Antibody variants against a DUF7673 domain-containing protein

The target was a DUF7673 domain-containing protein from Pseudomonadota: MIPGTSATTPPQRRPVILHVSFDEAGAAIGRLLAIAMPPTRAAETGASWKVADFLLAWWNGDECGHFPIIHLCNVDAVIAEDMLTIMAYLAQESTTYADAWGYRDAMGDLWVRYRGDPAEAV

The starting antibody Fv, numbered sequentially along each chain, was: VH: QVQLVQSGAEVKKPGASVKVSCKASGYTYTEGLAHWVRQAPGQGLEWMGYINLSIGNTNYHQNFKDRVTMTRDTSISTAYMELSRLRSDDTAVYYCARQGPSTDTGDAFDPWGQGTTVTVSS VL: DIVMSQSPSSLSASVGDRVTITCKSSQSLYNDKEKKNALAWYQQKPGKSPKLLIYWASSRESGVPDRFSGSGSGTDFTLTISSLQPEDFATYYCQQSIDLFTFGQGTKLEIK

Predicted starting complex, target first:
């Protein structure tokens, strides 16, 4: 007897979060920082701004703004891969900031560049 | 007030390497860009490249790209420029210069180190 | 590379003269995000390192005498010394920063 009622086995959860080492996350952060902070302001692109939004949302979202997830569609694939690498690392750890890689000063520079002097913030 | 103090004069033979240091004094030198600029005797200024002091990423002018390495050690507020496979036409004064993280002086270089004379002769 | 051409290559002038040095770029230096031209002027005295005089084409750096002024936009820029002093004997360089960095070839100012 039958069968037309076979329950399909529910798909097992495929882990979407791969192990990302501390060094891999640090390298991804460094590559994104370089994109967000080119040597001149004239070299900033739309990707530069989206990367800055991503990093600042992580560092201090209450003061530094948010990152709309749709922006993953609006950056080059290698940039999106670095963003996902950082998010995968954060999902594996309870609390970690860019300071852990020694990027505290770089994040401060980023904040000044894209959010301006606090007295002039929009 | 930041001052940049460079290492002393060097005499090298063709084919050797030279490593010039640039130490910030007065304050911790962990933000902005360290630029390297050289000046052959009687000639103008030639931009060689930069290192971002907070991130560590570099950008080298095409003329030096395969011979120059720029590094930094933030724990001692020091940037380094190493030029390999020296030739007699590498005889010049080598300057370090700072570009700050803000746009209050644009993308300009201020301050400059005192310069390091490198002489390449057989 | 953006080519930066200065003129004259050298000049002689007397104390008290008005001196004008020009700098021309192969591409516009206008930064439309900052609404400013990405051009700087440096002074280099013999045996010394360069010193920043002017940034954003016309902004004077702190401590620079007001006899130094910068003007121009786009591709054509001018450094003016309104009343030349003996200490102004130097070589002057312009620098673009719109696409990486390039210096002009320099203008040597000799005082008679």
């Amino acid at each position: 007897m039958i069968p037309g009622t076979s329950a399909t086995t529910p798909p097992q959860r495929r882990p979407v979060i791969l192990h990302v080492s501390f060094d891999e996350a640090g390298a991804a952060i460094g590559r994104l920082l370089a994109i967000a902070m080119p040597p001149t302001r004239a070299a900033e692109t739309g990707a530069s701004w989206k990367v800055a939004d991503f990093l600042l949302a992580w560092w201090n979202g209450d003061e530094c703004g948010h990152f709309p997830i749709i922006h993953l569609c609006n950056v080059d694939a290698v940039i999106a891969e670095d963003m996902l690498t950082i998010m995968a690392y954060l999902a594996q750890e309870s609390t970690t900031y860019a300071d852990a890689w020694g990027y505290r000063d770089a994040m401060g520079d980023l904040w000044v560049r894209y959010r301006g002097d606090p007295a002039e913030a929009v | 007030q930041v001052q940049l103090v460079q290492s002393g004069a060097e005499v090298k033979k063709p084919g050797a390497s030279v490593k010039v240091s640039c130490k910030a004094s007065g304050y911790t030198y962990t933000e902005g860009l360290a630029h390297w600029v050289r000046q052959a005797p009687g000639q103008g200024l030639e931009w060689m490249g930069y290192i971002n002091l907070s991130i560590g990423n570099t950008n080298y002018h095409q003329n030096f790209k395969d011979r120059v390495t720029m590094t930094r050690d933030t724990s001692i507020s020091t940037a380094y420029m190493e030029l390999s496979r020296l030739r007699s036409d590498d005889t010049a004064v080598y300057y370090c210069a700072r570009q700050g993280p803000s746009t209050d002086t644009g993308d300009a270089f201020d301050p400059w180190g005192q310069g390091t004379t490198v002489t390449v002769s057989s | 590379d953006i080519v930066m051409s200065q003129s004259p290559s050298s000049l002689s002038a007397s104390v008290g003269d008005r001196v004008t040095i020009t700098c021309k770029s192969s591409q516009s230096l206008y930064n439309d995000k900052e609404k400013k031209n990405a051009l700087a002027w440096y002074q280099q005295k013999p045996g010394k390192s360069p010193k920043l005089l002017i940034y954003w084409a016309s902004s004077r750096e702190s401590g620079v005498p007001d006899r130094f002024s910068g003007s121009g936009s786009g591709t054509d820029f001018t450094l003016t010394i309104s009343s030349l002093q003996p200490e102004d004997f130097a070589t002057y360089y312009c620098q673009q920063s719109i696409d990486l960095f390039t210096f002009g070839q320099g203008t040597k100012l000799e005082i008679k």

All structures and binding outcomes here were computed predictions, not assay measurements.

1. The first candidate swapped S to G at position 97 of the light chain and was predicted to diminish binding sharply. Light S97, in CDR-L3, had only grazed target T40, yet with glycine the model could not place the antibody reliably. That faint contact hardly explained the loss; perhaps glycine loosened the loop.

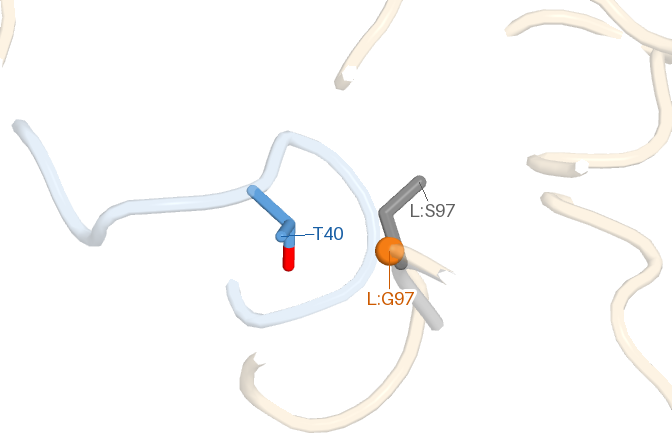
Light S to G at position 97 near target T40, overlaid on the parent pose, with the old side chain gray, the new orange and the target blue. Here and below, any dashes link polar atoms that lie close in one sampled model; the text follows the consensus of the predictions, so the two can differ.

2. Swapping F to Y at light position 101 made the modelled interaction much weaker. Light F101, also in CDR-L3, had rested against target P39 and T40, whereas tyrosine gave no dependable complex. The site may have lacked room or a partner for the added hydroxyl.

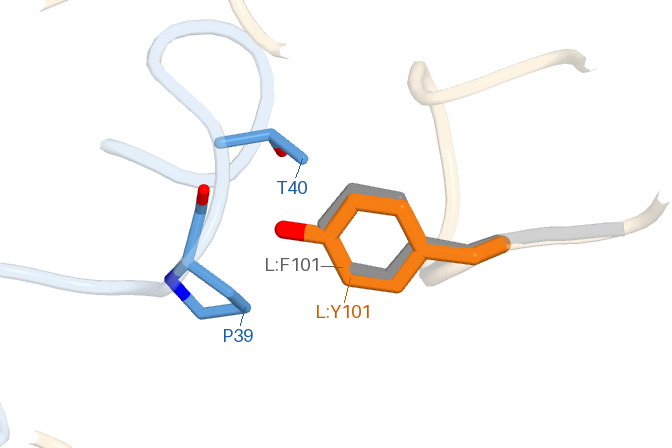
Light F to Y at position 101, overlaid on the parent pose beside target P39 and T40.

3. A swap of E to S at heavy position 31 was predicted to boost binding. In CDR-H1, glutamate had scarcely reached target D109, but serine hydrogen-bonded to it. The heavy G32 backbone also bonded to D109, and heavy T30 settled against target D105. A small neutral hydroxyl plausibly eased the approach to this acidic helix. This candidate became the parent sequence.

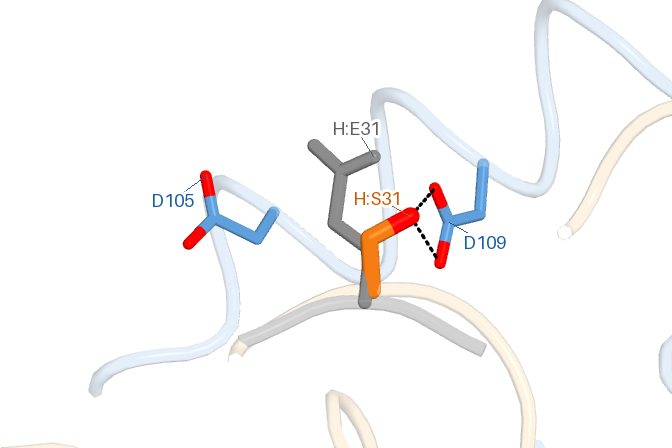
Heavy E to S at position 31, with target D105 and D109.

4. The calculation strongly disfavored S to K at light position 97. Serine's marginal contact with target T40 gave way to a complex too uncertain to interpret. Since glycine had also fared badly, this loop probably needed a side chain of about serine's size.

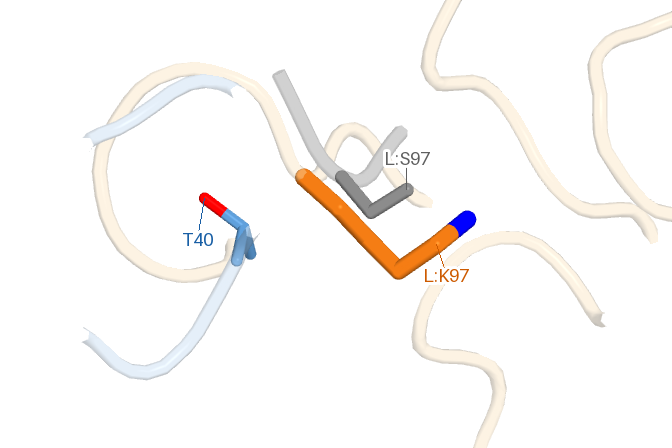
Light S to K at position 97, with target T40.

5. With T to R at heavy position 103, the candidate was expected to be a stronger binder. Threonine, in CDR-H3, had leaned on target R41. Arginine kept that contact and reached further across the target, lying against W49, forming a salt bridge with E44 and hydrogen-bonding to the R113 backbone. The backbones of heavy P101 and S102 gained bonds to R41, and P101 met target V112. These gains apparently outweighed the nearby positive charges of R41 and R113, along with the lost contacts of heavy N57, light N31 and light E34 with target A34, A42 and R41, respectively. The swap joined heavy S31 in the parent sequence.

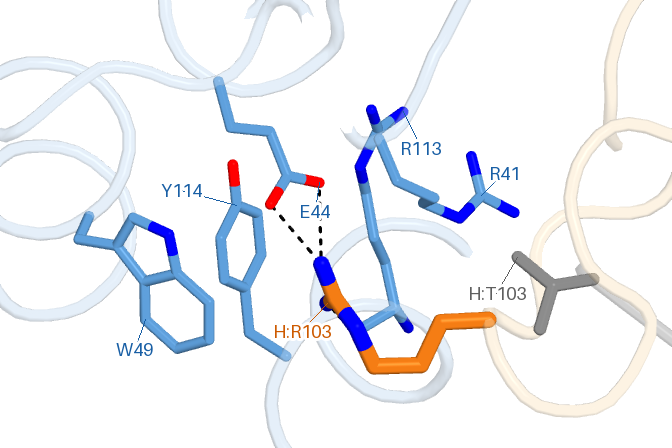
Heavy T to R at position 103, with target R41, E44, W49 and R113.

6. The modelled interaction got weaker with D to E at heavy position 107. Both acids touched target T40 and bonded to the target R41 backbone, but only aspartate formed a salt bridge with R41. The extra methylene may have displaced CDR-H3, since heavy P101 also lost its bond to R41. Heavy S31 and G32 let go of target D109, and gains elsewhere, including a restored bridge from light E34 to R41, did not compensate.

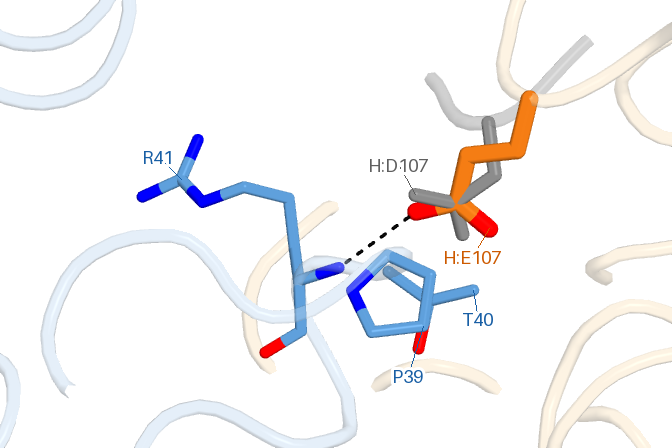
Heavy D to E at position 107, with target P39, T40 and R41.

7. Changing S to M at heavy position 54 left the antibody less likely to bind, by the model. This CDR-H2 serine had sat against target D105 and A106 while hydrogen-bonding to D109. Methionine kept only A106, and heavy I55 lost target M37. The acidic surface seemed to suit a compact hydrogen-bond donor better than a long nonpolar chain.

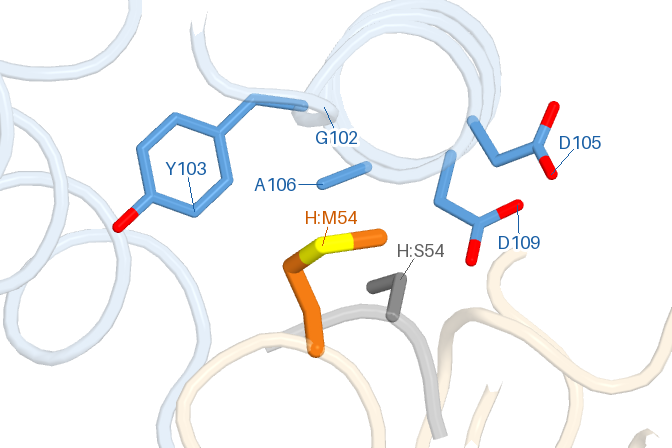
Heavy S to M at position 54, with target D105, A106 and D109.

8. Swapping L to A at heavy position 33 left predicted binding about the same. The CDR-H1 leucine had touched target P39, while alanine made no lasting contact. The contact looked dispensable, perhaps because heavy Y50 and light F101 also covered that proline. The parent sequence kept leucine.

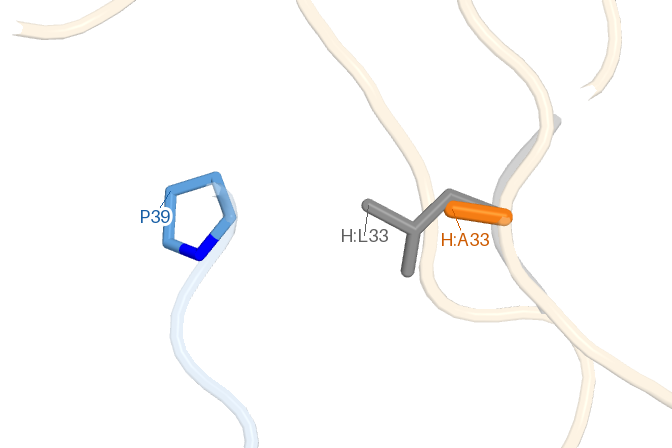
Heavy L to A at position 33, with target P39.

9. The calculation was largely indifferent to W to S at light position 56. The CDR-L2 tryptophan had lain against target R41, and serine found no steady partner. New contacts from light N31 to target A42 and light E34 to R41 may have offset the loss. Tryptophan stayed.

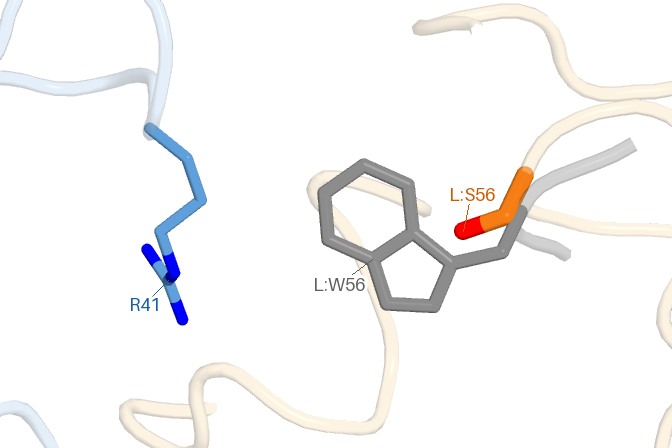
Light W to S at position 56, with target R41.

10. A swap of N to R at light position 31 was predicted to diminish binding. Asparagine, in CDR-L1, had only brushed target R41 and A42. Arginine bonded to the R41 backbone and pressed against A42, while light K33 reached target W49. These added contacts did not explain the result, though extra positive charge near R41 was a possible cost.

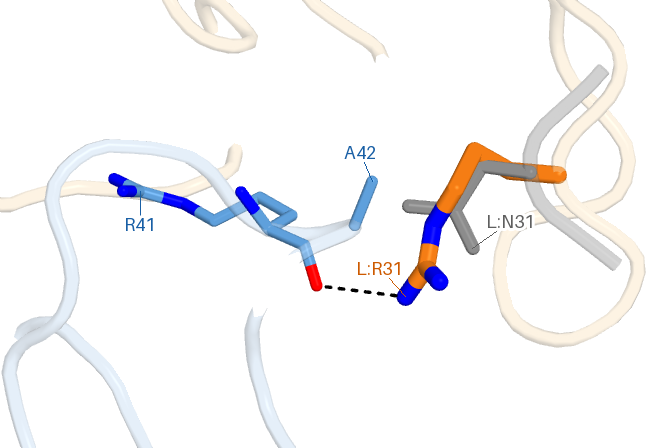
Light N to R at position 31, with target R41 and A42.

11. The next candidate combined S to R at heavy position 54 with I to W at heavy position 55, and was expected to be a far weaker binder. Serine had engaged target D105, A106 and D109, and isoleucine the hydrophobic target residues L33 and M37. No trustworthy arrangement emerged with the larger pair. Crowding at CDR-H2 was plausible, but neither swap could be blamed alone.

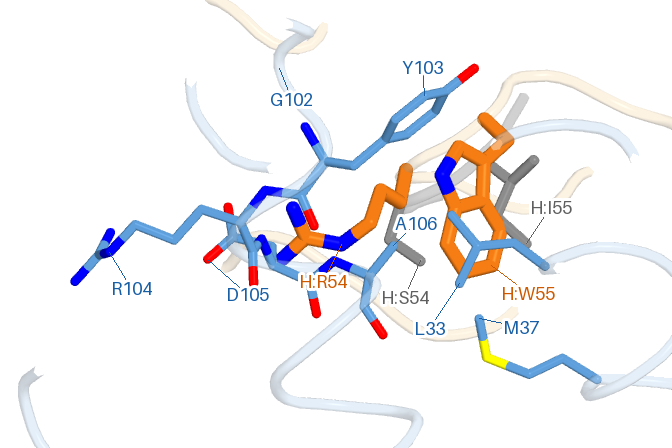
Heavy S to R at position 54 and I to W at position 55, overlaid on the parent pose near target L33, M37, D105 and A106.

12. By the model, D to S at heavy position 107 made the antibody much less likely to bind. Aspartate had touched target T40 and held target R41 by both backbone and side chain; with serine, the placement became uncertain. Together with the glutamate result, this suggested that both charge and reach mattered.

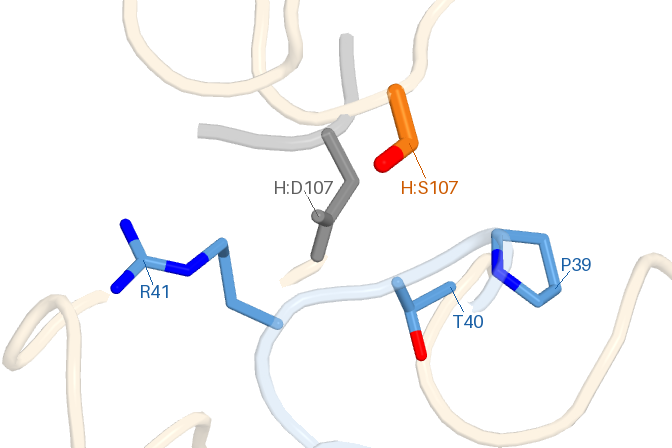
Heavy D to S at position 107, with target P39, T40 and R41.

13. Pairing G to M at heavy position 32 with I to V at heavy position 55 was disfavored by the calculation. Methionine kept glycine's backbone bond to target D109 and added packing against target M37, A106 and D109. Valine touched target G30 and L33, where isoleucine had touched L33 and M37. Meanwhile heavy T30 lost target D105, and heavy S31 its bond to D109. Disturbing that polar network may have cost more than the packing returned, although the swaps' effects could not be separated.

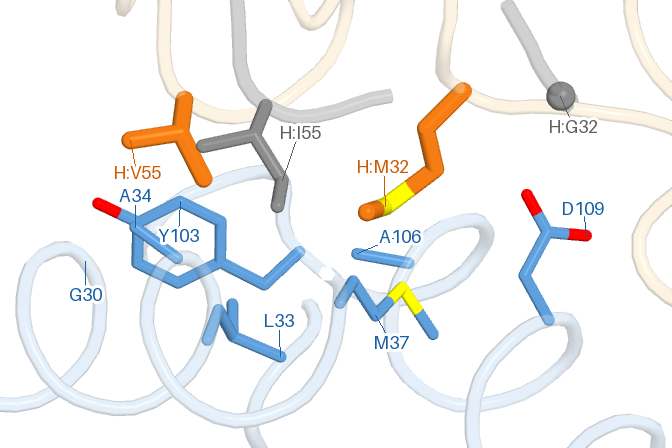
Heavy G to M at position 32 and I to V at position 55, with target G30, L33, M37, A106 and D109.

14. Together, S to E at heavy position 31 and I to W at light position 98 made the modelled interaction stronger. The restored glutamate bonded to target D109 through its backbone and lay against target D105 despite their like charges, while heavy T30 moved from D105 to target V112. In CDR-L3, tryptophan rested on target A42 as isoleucine had. Its broader ring may have covered that alanine better, but it was never tested alone. Both swaps entered the parent sequence.

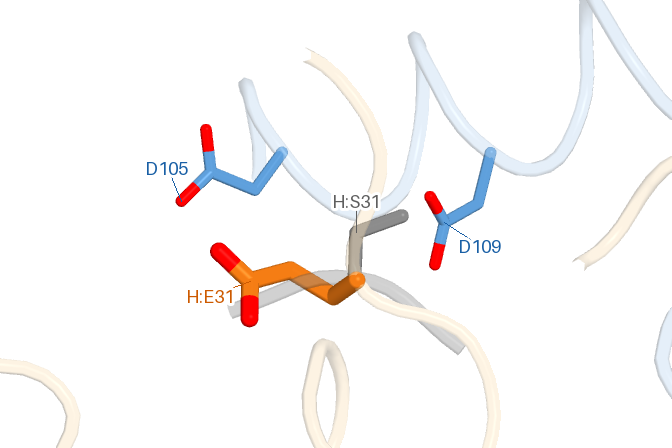
Heavy S to E at position 31, with target D105 and D109.

15. Predicted binding hardly moved with P to T at heavy position 101. Threonine preserved the backbone bond to target R41 and the contact with target D109, but not that with V112. Heavy T30 gained D109, and heavy G106 lost its bond to R41. The backbone seemed to matter more than the ring at this CDR-H3 position. Proline was retained.

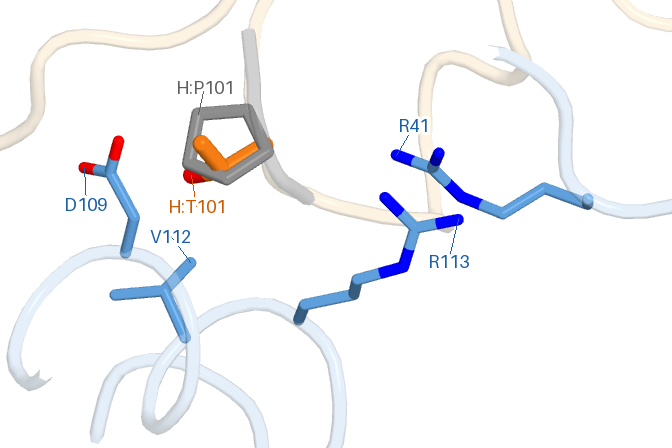
Heavy P to T at position 101, with target R41, D109 and V112.

16. Swapping K to E at light position 33 was predicted to diminish binding greatly. The CDR-L1 lysine had lain against target W49, whereas glutamate held no stable contact. Target R41 also lost its bonds to the heavy G100 and G106 backbones and its salt bridge with heavy D107. Another acid near light E34 and target E44 may have caused repulsion that unsettled CDR-H3 as well. Lysine stayed.

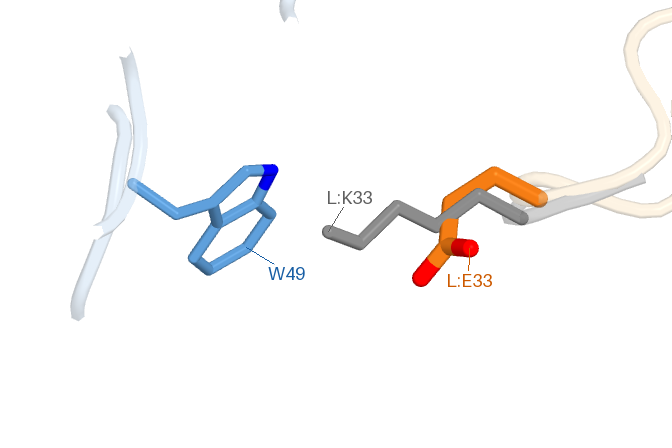
Light K to E at position 33, with target W49.

Candidate 14 was the best overall and was expected to be a far stronger binder than the start. With heavy position 31 back at glutamate, it differed only by T to R at heavy position 103 and I to W at light position 98: VH: QVQLVQSGAEVKKPGASVKVSCKASGYTYTEGLAHWVRQAPGQGLEWMGYINLSIGNTNYHQNFKDRVTMTRDTSISTAYMELSRLRSDDTAVYYCARQGPSRDTGDAFDPWGQGTTVTVSS VL: DIVMSQSPSSLSASVGDRVTITCKSSQSLYNDKEKKNALAWYQQKPGKSPKLLIYWASSRESGVPDRFSGSGSGTDFTLTISSLQPEDFATYYCQQSWDLFTFGQGTKLEIK

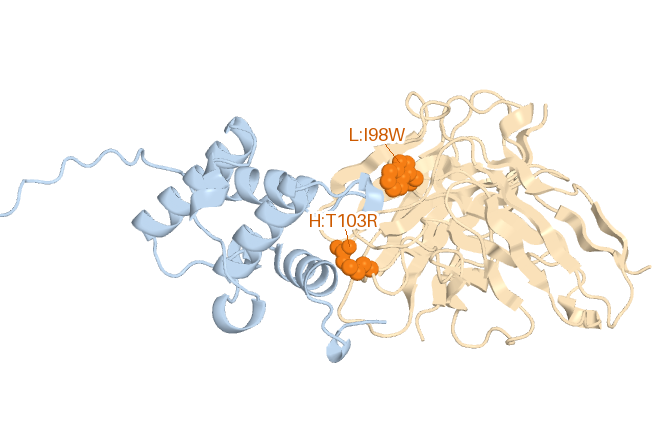
The whole final complex, with the target pale blue, the antibody pale orange and the side chains that differed from the start as orange spheres.

The predictions favored a binder that enclosed the target loop from P39 to E44. Target R41 was central, held by the CDR-H3 backbone and a short acid at heavy 107. A long, positive arginine at heavy 103 reached target E44 and W49, with lysine preferred over glutamate at light 33 nearby. Phenylalanine at light 101 covered target P39 and T40, and a large hydrophobic side chain at light 98 fitted against target A42. On the target's helices, the calculation favored a small hydroxyl at heavy 54 and CDR-H1 backbone bonds facing D109, with isoleucine at heavy 55 against target L33 and M37.

Heavy 33, heavy 101 and light 56 tolerated the swaps tried. The predictions argued against lengthening or neutralizing heavy D107, adding bulk at heavy 54, replacing light S97 with glycine or lysine, and placing tyrosine at light 101, arginine at light 31 or an acid at light 33.